Engineer: The target is a Lactobacillus protein containing a HicB-like antitoxin domain, and the binder is a 92-residue minibinder.

Target sequence: MNHKIVTYPAIFKPLENDVYVISFPDVKGAITEGQGLKDAMKMAADTLASRLYNKEKLPKSSNPKDIKTADDGSFVASVSADLTEAYRDRIDYQI

Starting design: MLERVLRFARYLERALKKRGHNFDVNVFLEPSRGAVGVVVYPSDSENPAERSSIAKSRSEEGLKSLLKLILAEEGISREDIEAIFEEIERLE

Co-folded model of the target and the binder:
Amino acid sequence: MNHKIVTYPAIFKPLENDVYVISFPDVKGAITEGQGLKDAMKMAADTLASRLYNKEKLPKSSNPKDIKTADDGSFVASVSADLTEAYRDRIDYQI
Amino acid sequence: MLERVLRFARYLERALKKRGHNFDVNVFLEPSRGAVGVVVYPSDSENPAERSSIAKSRSEEGLKSLLKLILAEEGISREDIEAIFEEIERLE
């Protein structure tokens, strides 16, 4: 079994009560939130894997320095995810 | 939490399609993380994985907030998003 590690810059937007909303400029359609920065980083990695594990072609990764953020306390951090792990932990439901 | 999210996802899909927004809505779990994800993609997509948007959170309230952001990103008006969520609240 081969681990596939990917890395993308993420925007962390701070909200009240130490909550962060995380989005990925290069990975459209991946959004999450975490309570505290440590949890937010974990949720960001998990969500990145959830969004990408089944994509045939991965999006290009931007240089974090090129990502613009709003003047609202947002910041950029690189997030790495193991795409193999997300595949093994996920249970999909049909509604 | 799962049952409520599944019901919410079904209502969301219906409310979207009623208003001409042709999206499918699905749900997934990640048990080790205690997180629930909701997946939204165009109903007629040949490759749902390429067009999917995923909101993931440990809370139902968090999921709903993230889903509003996804719908706005897909070009759905604020007015429609508000109407959709008001409709779902009445069904719950």

How does this design sit?

Analyst: All the structures are computed, so every effect on binding is a prediction rather than a measurement. Binder strand 1 pairs through V27 and L29 with the backbone of target Y93 and I91, while helix 1 covers target Y93 and I95. Binder strand 3 pairs through I54 and K56 with target G29 and I31, and helix 2 rests on target I31 and T32.

Engineer: What happens with E50K+L66K?

Analyst: In a binder loop, the E50 backbone hydrogen-bonds to target R51, while L66 in helix 2 lies against target I31 and T32. Predicted binding is far weaker, and the variant cannot be placed reliably on the target. Charging a hydrophobic contact may be costly, but either substitution could be responsible.

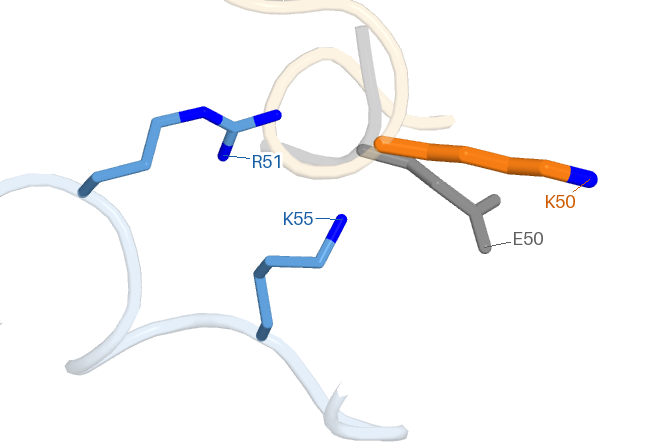
E50K near target R51 and K55, overlaid on the earlier pose, with the old side chain gray, the new one orange and target residues blue. Throughout, dashed lines are the polar contacts of just the one model drawn; the text counts only contacts that most of the models share.

Engineer: And L66R alone, at that same contact with target I31 and T32?

Analyst: Predicted affinity falls. Arginine still touches both, reaches target V21 and forms a salt bridge with target E33. This largely nonpolar patch probably suits leucine better, even with a charged partner nearby.

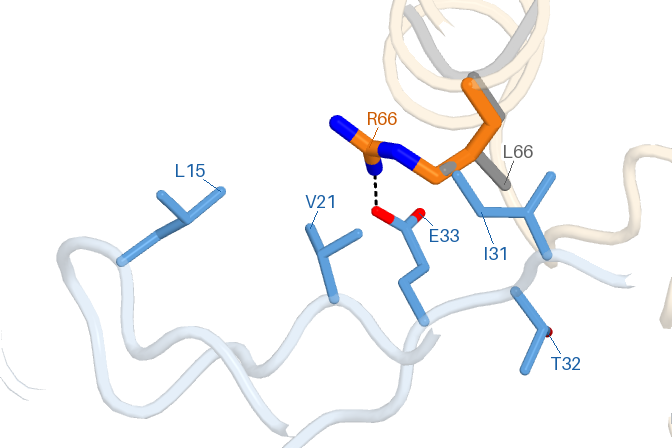
L66R among target L15, V21, I31, T32 and E33.

Engineer: What about P31I?

Analyst: Binder P31, in the loop after strand 1, touches target D89 and I91. Predicted binding is about the same, so the start remains the working design. Isoleucine keeps those contacts and adds a backbone hydrogen bond to target D89, with no evident benefit here.

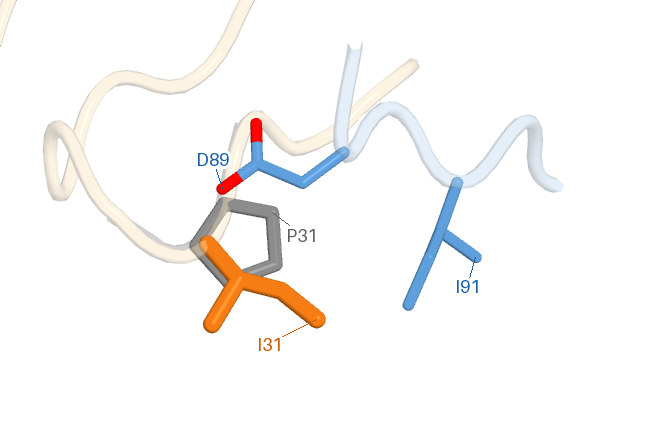
P31I beside target D89 and I91.

Engineer: How does F28W+R58V fare?

Analyst: F28 in binder strand 1 lies against target S50, R90 and D92. Binder loop residue R58 pairs with target D39, touches M43 and sits near the like-charged K42. The variant is expected to be a weaker binder. Tryptophan loses target S50, and valine keeps M43 but gives up the salt bridge. Either loss could matter.

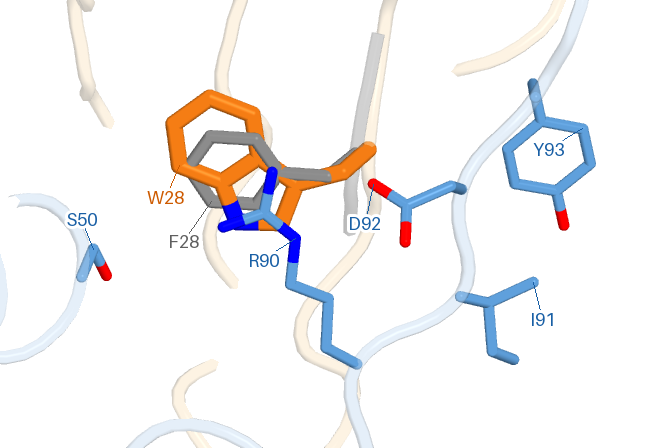
F28W with target S50, R90 and D92.

Engineer: What does S52Q do?

Analyst: Binder S52, just before strand 3, hydrogen-bonds through its backbone to target R51. The modelled interface improves, and S52Q enters the working design. Glutamine keeps that bond and also lies against R51, so its extra reach probably supplies useful packing.

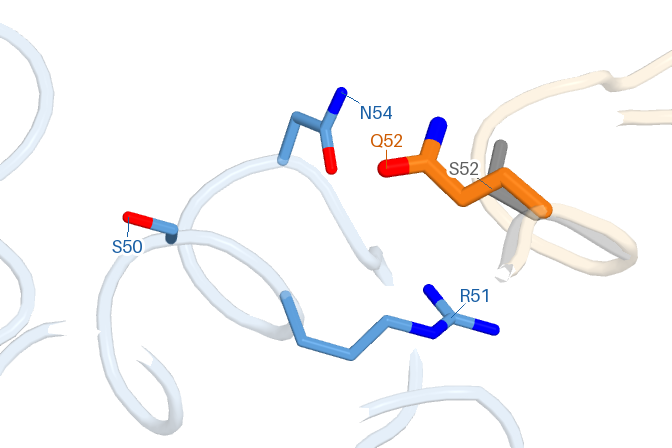
S52Q beside target S50, R51 and N54.

Engineer: And K56Y in strand 3?

Analyst: Besides its backbone bonds, binder K56 lies along target D46 and T47 and hydrogen-bonds to S50 and the D46 backbone. Predicted binding is weaker. Tyrosine preserves the strand pairing and touches target M43, D46 and T47, but loses both side-chain hydrogen bonds. Bulk seems a poor replacement for polar contacts here.

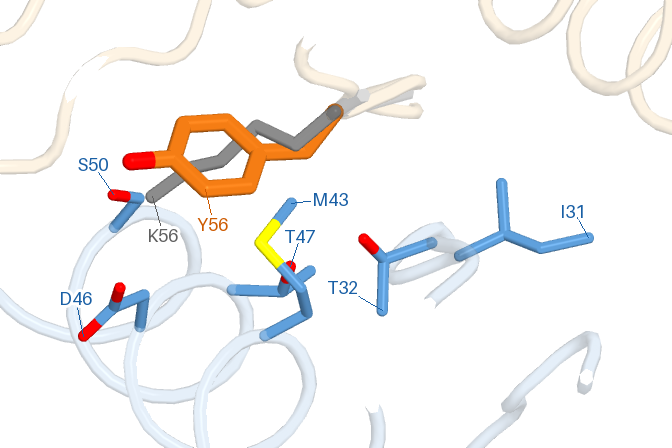
K56Y with target M43, D46, T47 and S50.

Engineer: What about G62D?

Analyst: G62 in binder helix 2 only grazes target E33. Predicted affinity falls sharply. Aspartate presses against that glutamate, and the two negative charges probably repel.

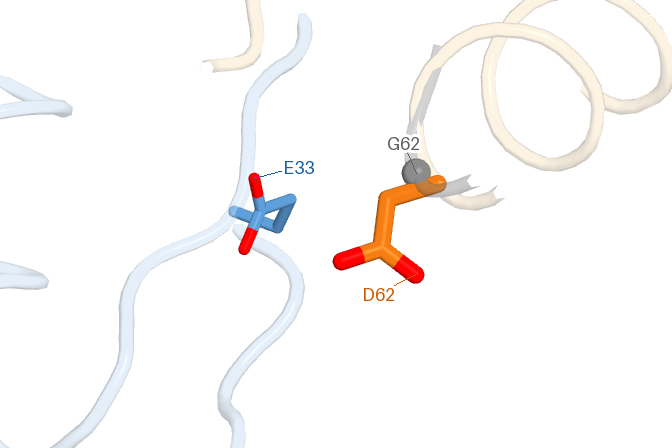
G62D next to target E33.

Engineer: P31R returns to the proline touching target D89 and I91. What follows?

Analyst: Predicted binding is much stronger, and P31R joins S52Q in the working design. Arginine touches target I91, pairs its backbone with D89 and hydrogen-bonds to the R88 backbone. Nearby, binder E30 loses target S50 and R90 and approaches D46. Gaining the backbone NH that proline lacks may help, but P31I makes the same D89 bond without benefit, so that cannot be the whole explanation.

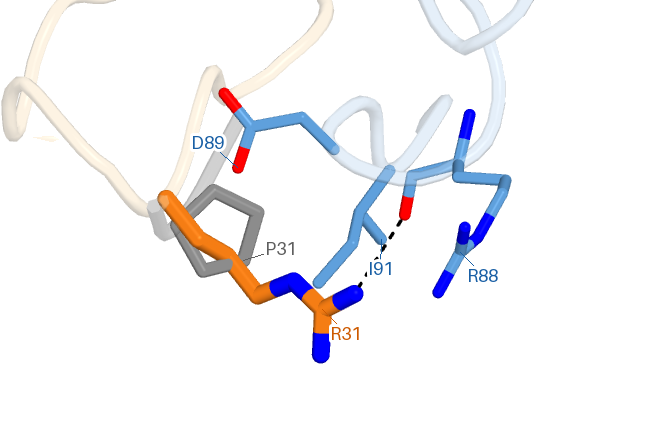
P31R with target R88, D89 and I91.

Engineer: And its neighbor, with E30N?

Analyst: Binder E30, at the end of strand 1, now sits near two acidic target residues, D46 and D89. Predicted affinity holds about level, so glutamate stays. Asparagine hydrogen-bonds to target D89 and the A86 backbone. These contacts do not explain why removing the like charge brings no gain.

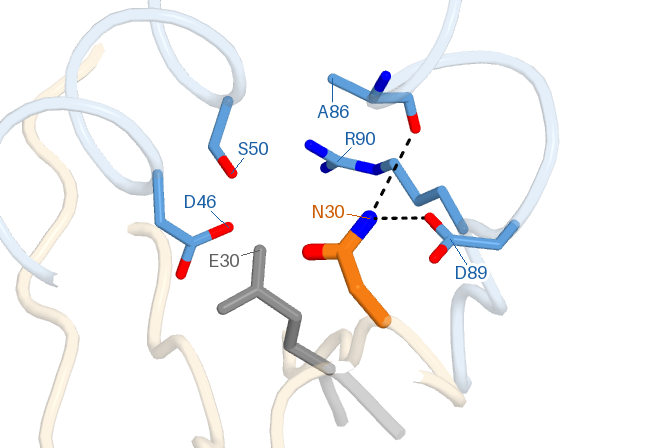
E30N among target D46, A86 and D89.

Engineer: What does R31L do, given the arginine's contacts with target R88, D89 and I91?

Analyst: The modelled interface is about as good, and arginine is retained. Leucine loses the bond to target R88 but keeps the D89 backbone pairing and the I91 contact. That suggests neither the positive charge nor the R88 bond is essential.

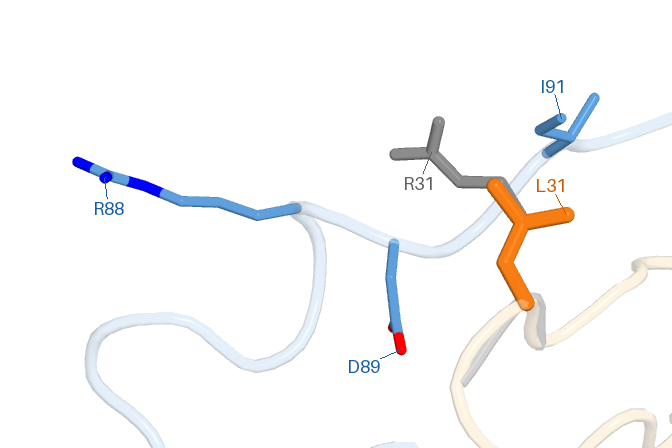
R31L with target R88, D89 and I91.

Engineer: How about R10K?

Analyst: R10 in binder helix 1 rests on target I95. Predicted binding is essentially unchanged, and the substitution is left out. Lysine only brushes I95, so this contact probably contributes little.

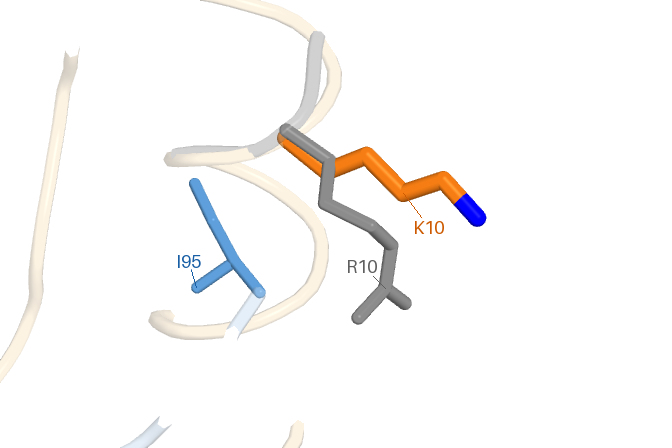
R10K beside target I95.

Engineer: What happens with R31Q+K56S?

Analyst: Binder R31 meets target R88, D89 and I91, while the K56 side chain reaches target M43, D46, T47 and S50. Predicted affinity stays about the same, and neither substitution is kept. Glutamine retains the backbone bond to target D89. Serine keeps the strand pairing and hydrogen-bonds to target T32 and T47, which may replace lysine's polar contacts, although the two substitutions could also offset each other.

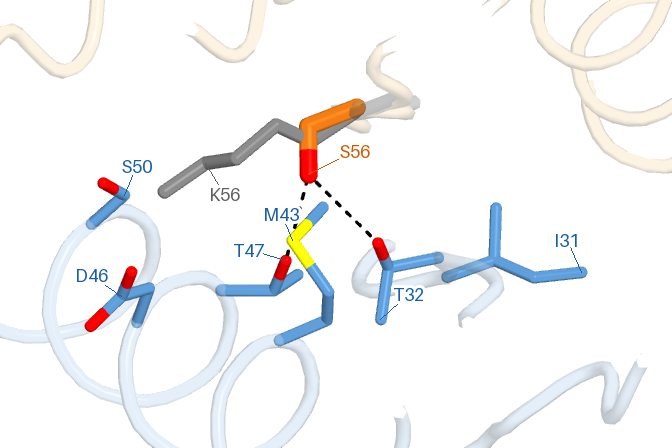
K56S with target T32, D46, T47 and S50.

Engineer: And V27E+K56R?

Analyst: Binder V27 pairs with the target Y93 backbone and touches I95, and K56 has the contacts just described. The modelled interface deteriorates badly. Glutamate finds no stable partner, and binder L2, L6 and A9 lose their hold on target Y93 and I95. Arginine keeps the backbone bonds and hydrogen-bonds to target T47. The losses point toward a charge disrupting the hydrophobic cluster, though V27E is not seen alone.

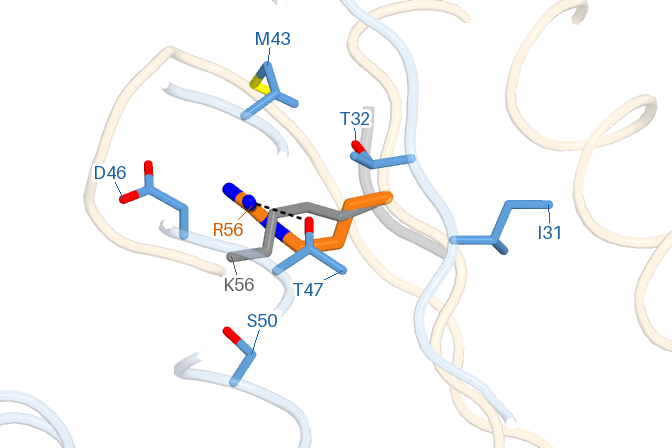
K56R with target I31, T32, D46 and T47.

Engineer: What about R31H, again facing target R88, D89 and I91?

Analyst: This variant is expected to be a weaker binder. Histidine touches target I91 but bonds to neither R88 nor D89. Since leucine manages without R88, the missing D89 backbone bond is the likelier cause.

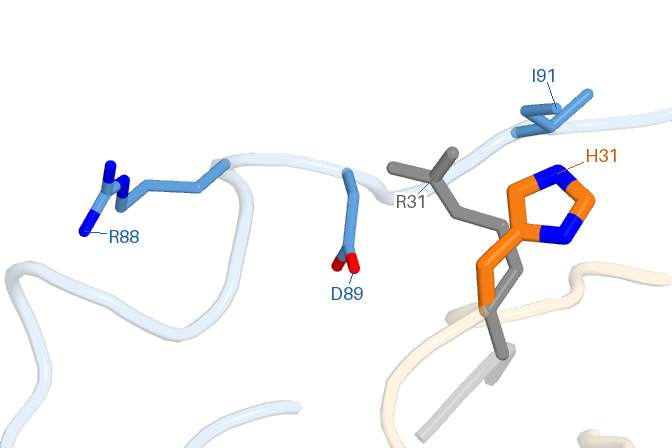
R31H with target R88, D89 and I91.

Engineer: How does I54V+L69P compare?

Analyst: I54 in binder strand 3 lies against target S50 and R51, and L69 in helix 2 covers target I31. Predicted affinity falls. Valine keeps the strand pairing but no longer reaches target S50, while proline scarcely meets I31 and may distort the helix. Both reduce packing, and their effects cannot be separated.

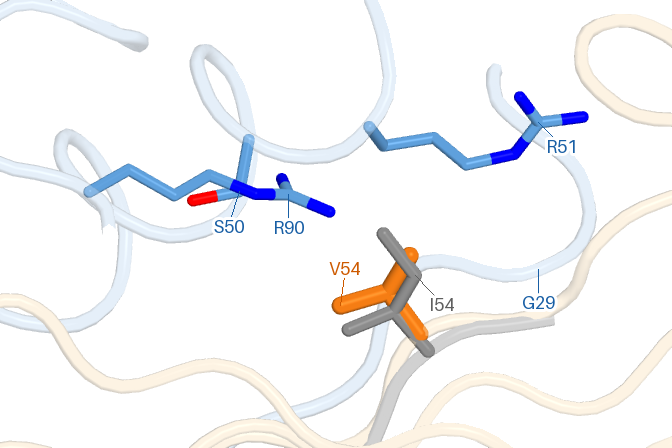
I54V among target G29, S50, R51 and R90.

Engineer: And F28R?

Analyst: In the working design, binder F28 rests on target R90 and D92. Predicted binding is weaker. Arginine keeps both contacts, adding a salt bridge to target D92 and a hydrogen bond to the S50 backbone, while binder I54 loses its contact with S50. The new polar bonds may not repay the loss of aromatic packing.

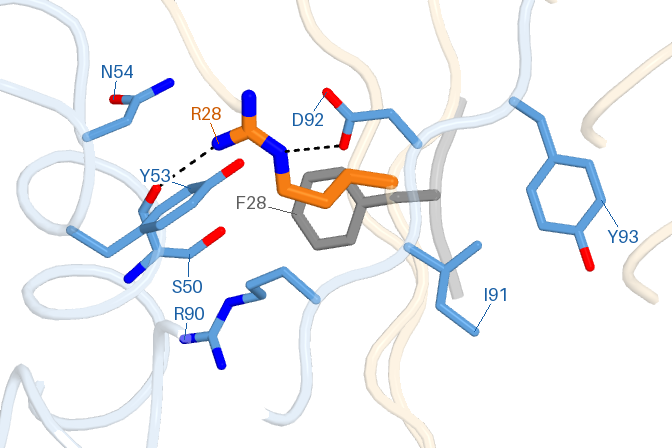
F28R with target S50, R90 and D92.

Engineer: What does R33K+Q52W do?

Analyst: Binder loop residue R33 forms a salt bridge with target D46 and touches K42, while binder Q52 lies against target R51. The modelled interface deteriorates greatly. Lysine's salt bridge goes to target D89 instead, and tryptophan touches both R51 and R90. Binder A49 and I54 lose contact with target N54 and S50, respectively. The large ring may displace its neighbors, but the shifted salt bridge could also contribute.

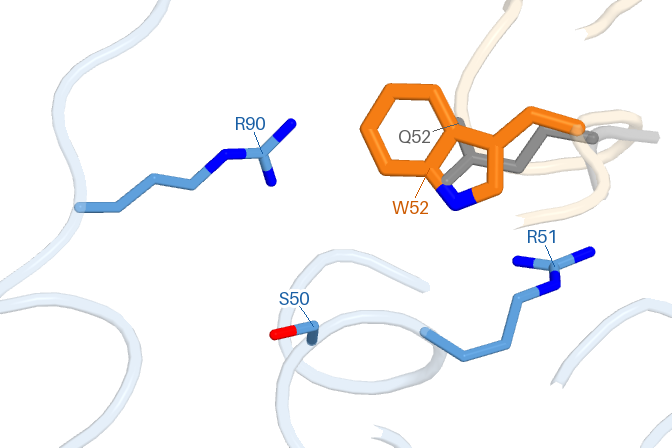
Q52W beside target S50, R51 and R90.

Engineer: What about E30S+R31I?

Analyst: Binder E30 sits near the negative charges of target D46 and D89, and R31 contacts target R88, D89 and I91. Predicted affinity rises, and both substitutions enter the working design. Serine hydrogen-bonds to target D46, although binder R33 loses its salt bridge there. Isoleucine keeps the backbone pairing and nestles against target D89, R90 and I91. Less repulsion and broader packing may act together, but neither substitution is isolated in this background.

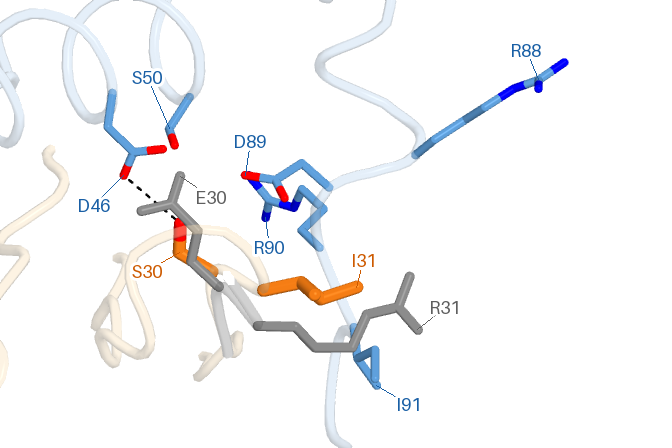
E30S+R31I with target D46, S50, R88, D89, R90 and I91.

Engineer: Which design comes out best overall?

Analyst: The one carrying E30S+P31I+S52Q relative to the start. It is expected to be a far stronger binder than the starting design, and its interface is modelled with confidence.

Final design: MLERVLRFARYLERALKKRGHNFDVNVFLSISRGAVGVVVYPSDSENPAERQSIAKSRSEEGLKSLLKLILAEEGISREDIEAIFEEIERLE

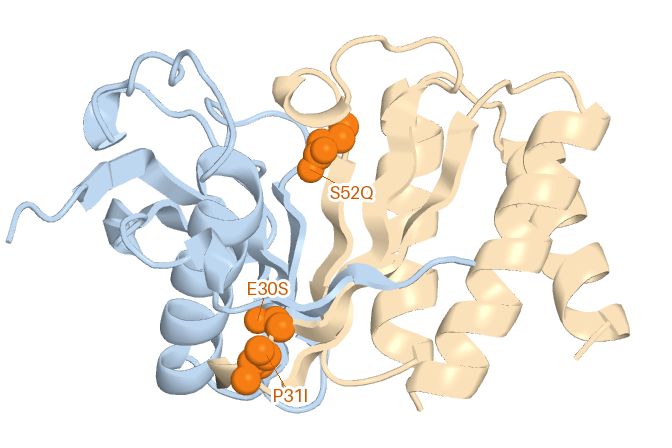
The final complex, with the target pale blue, the binder pale orange and the side chains of E30S, P31I and S52Q as orange spheres.

Engineer: So what does this target want from a binder?

Analyst: The predictions favor two stretches of backbone pairing, each backed by hydrophobic side chains. Binder positions 27, 29 and 31 pair with target Y93, I91 and D89, supported by phenylalanine at 28 and by helix 1. Binder I54 and K56 pair with target G29 and I31, while binder L66, L69 and I70 cover that same isoleucine.

Around these anchors, they favor glutamine at binder 52 against target R51, and serine at 30 together with isoleucine at 31. Position 31 also accepts arginine or leucine, both of which keep the backbone bond. Position 56 appears to suit a hydrogen-bonding side chain such as lysine, or possibly serine.

They disfavor an acid at binder 62, arginine at 28 or 66, histidine at 31 and tyrosine at 56. Glutamate at 27, tryptophan at 52 and proline at 69 are also suspect, though each appears only alongside another substitution. Where a hydrophobic side chain already fits, as at 28 and 66, the predictions favor keeping it over trading it for a salt bridge.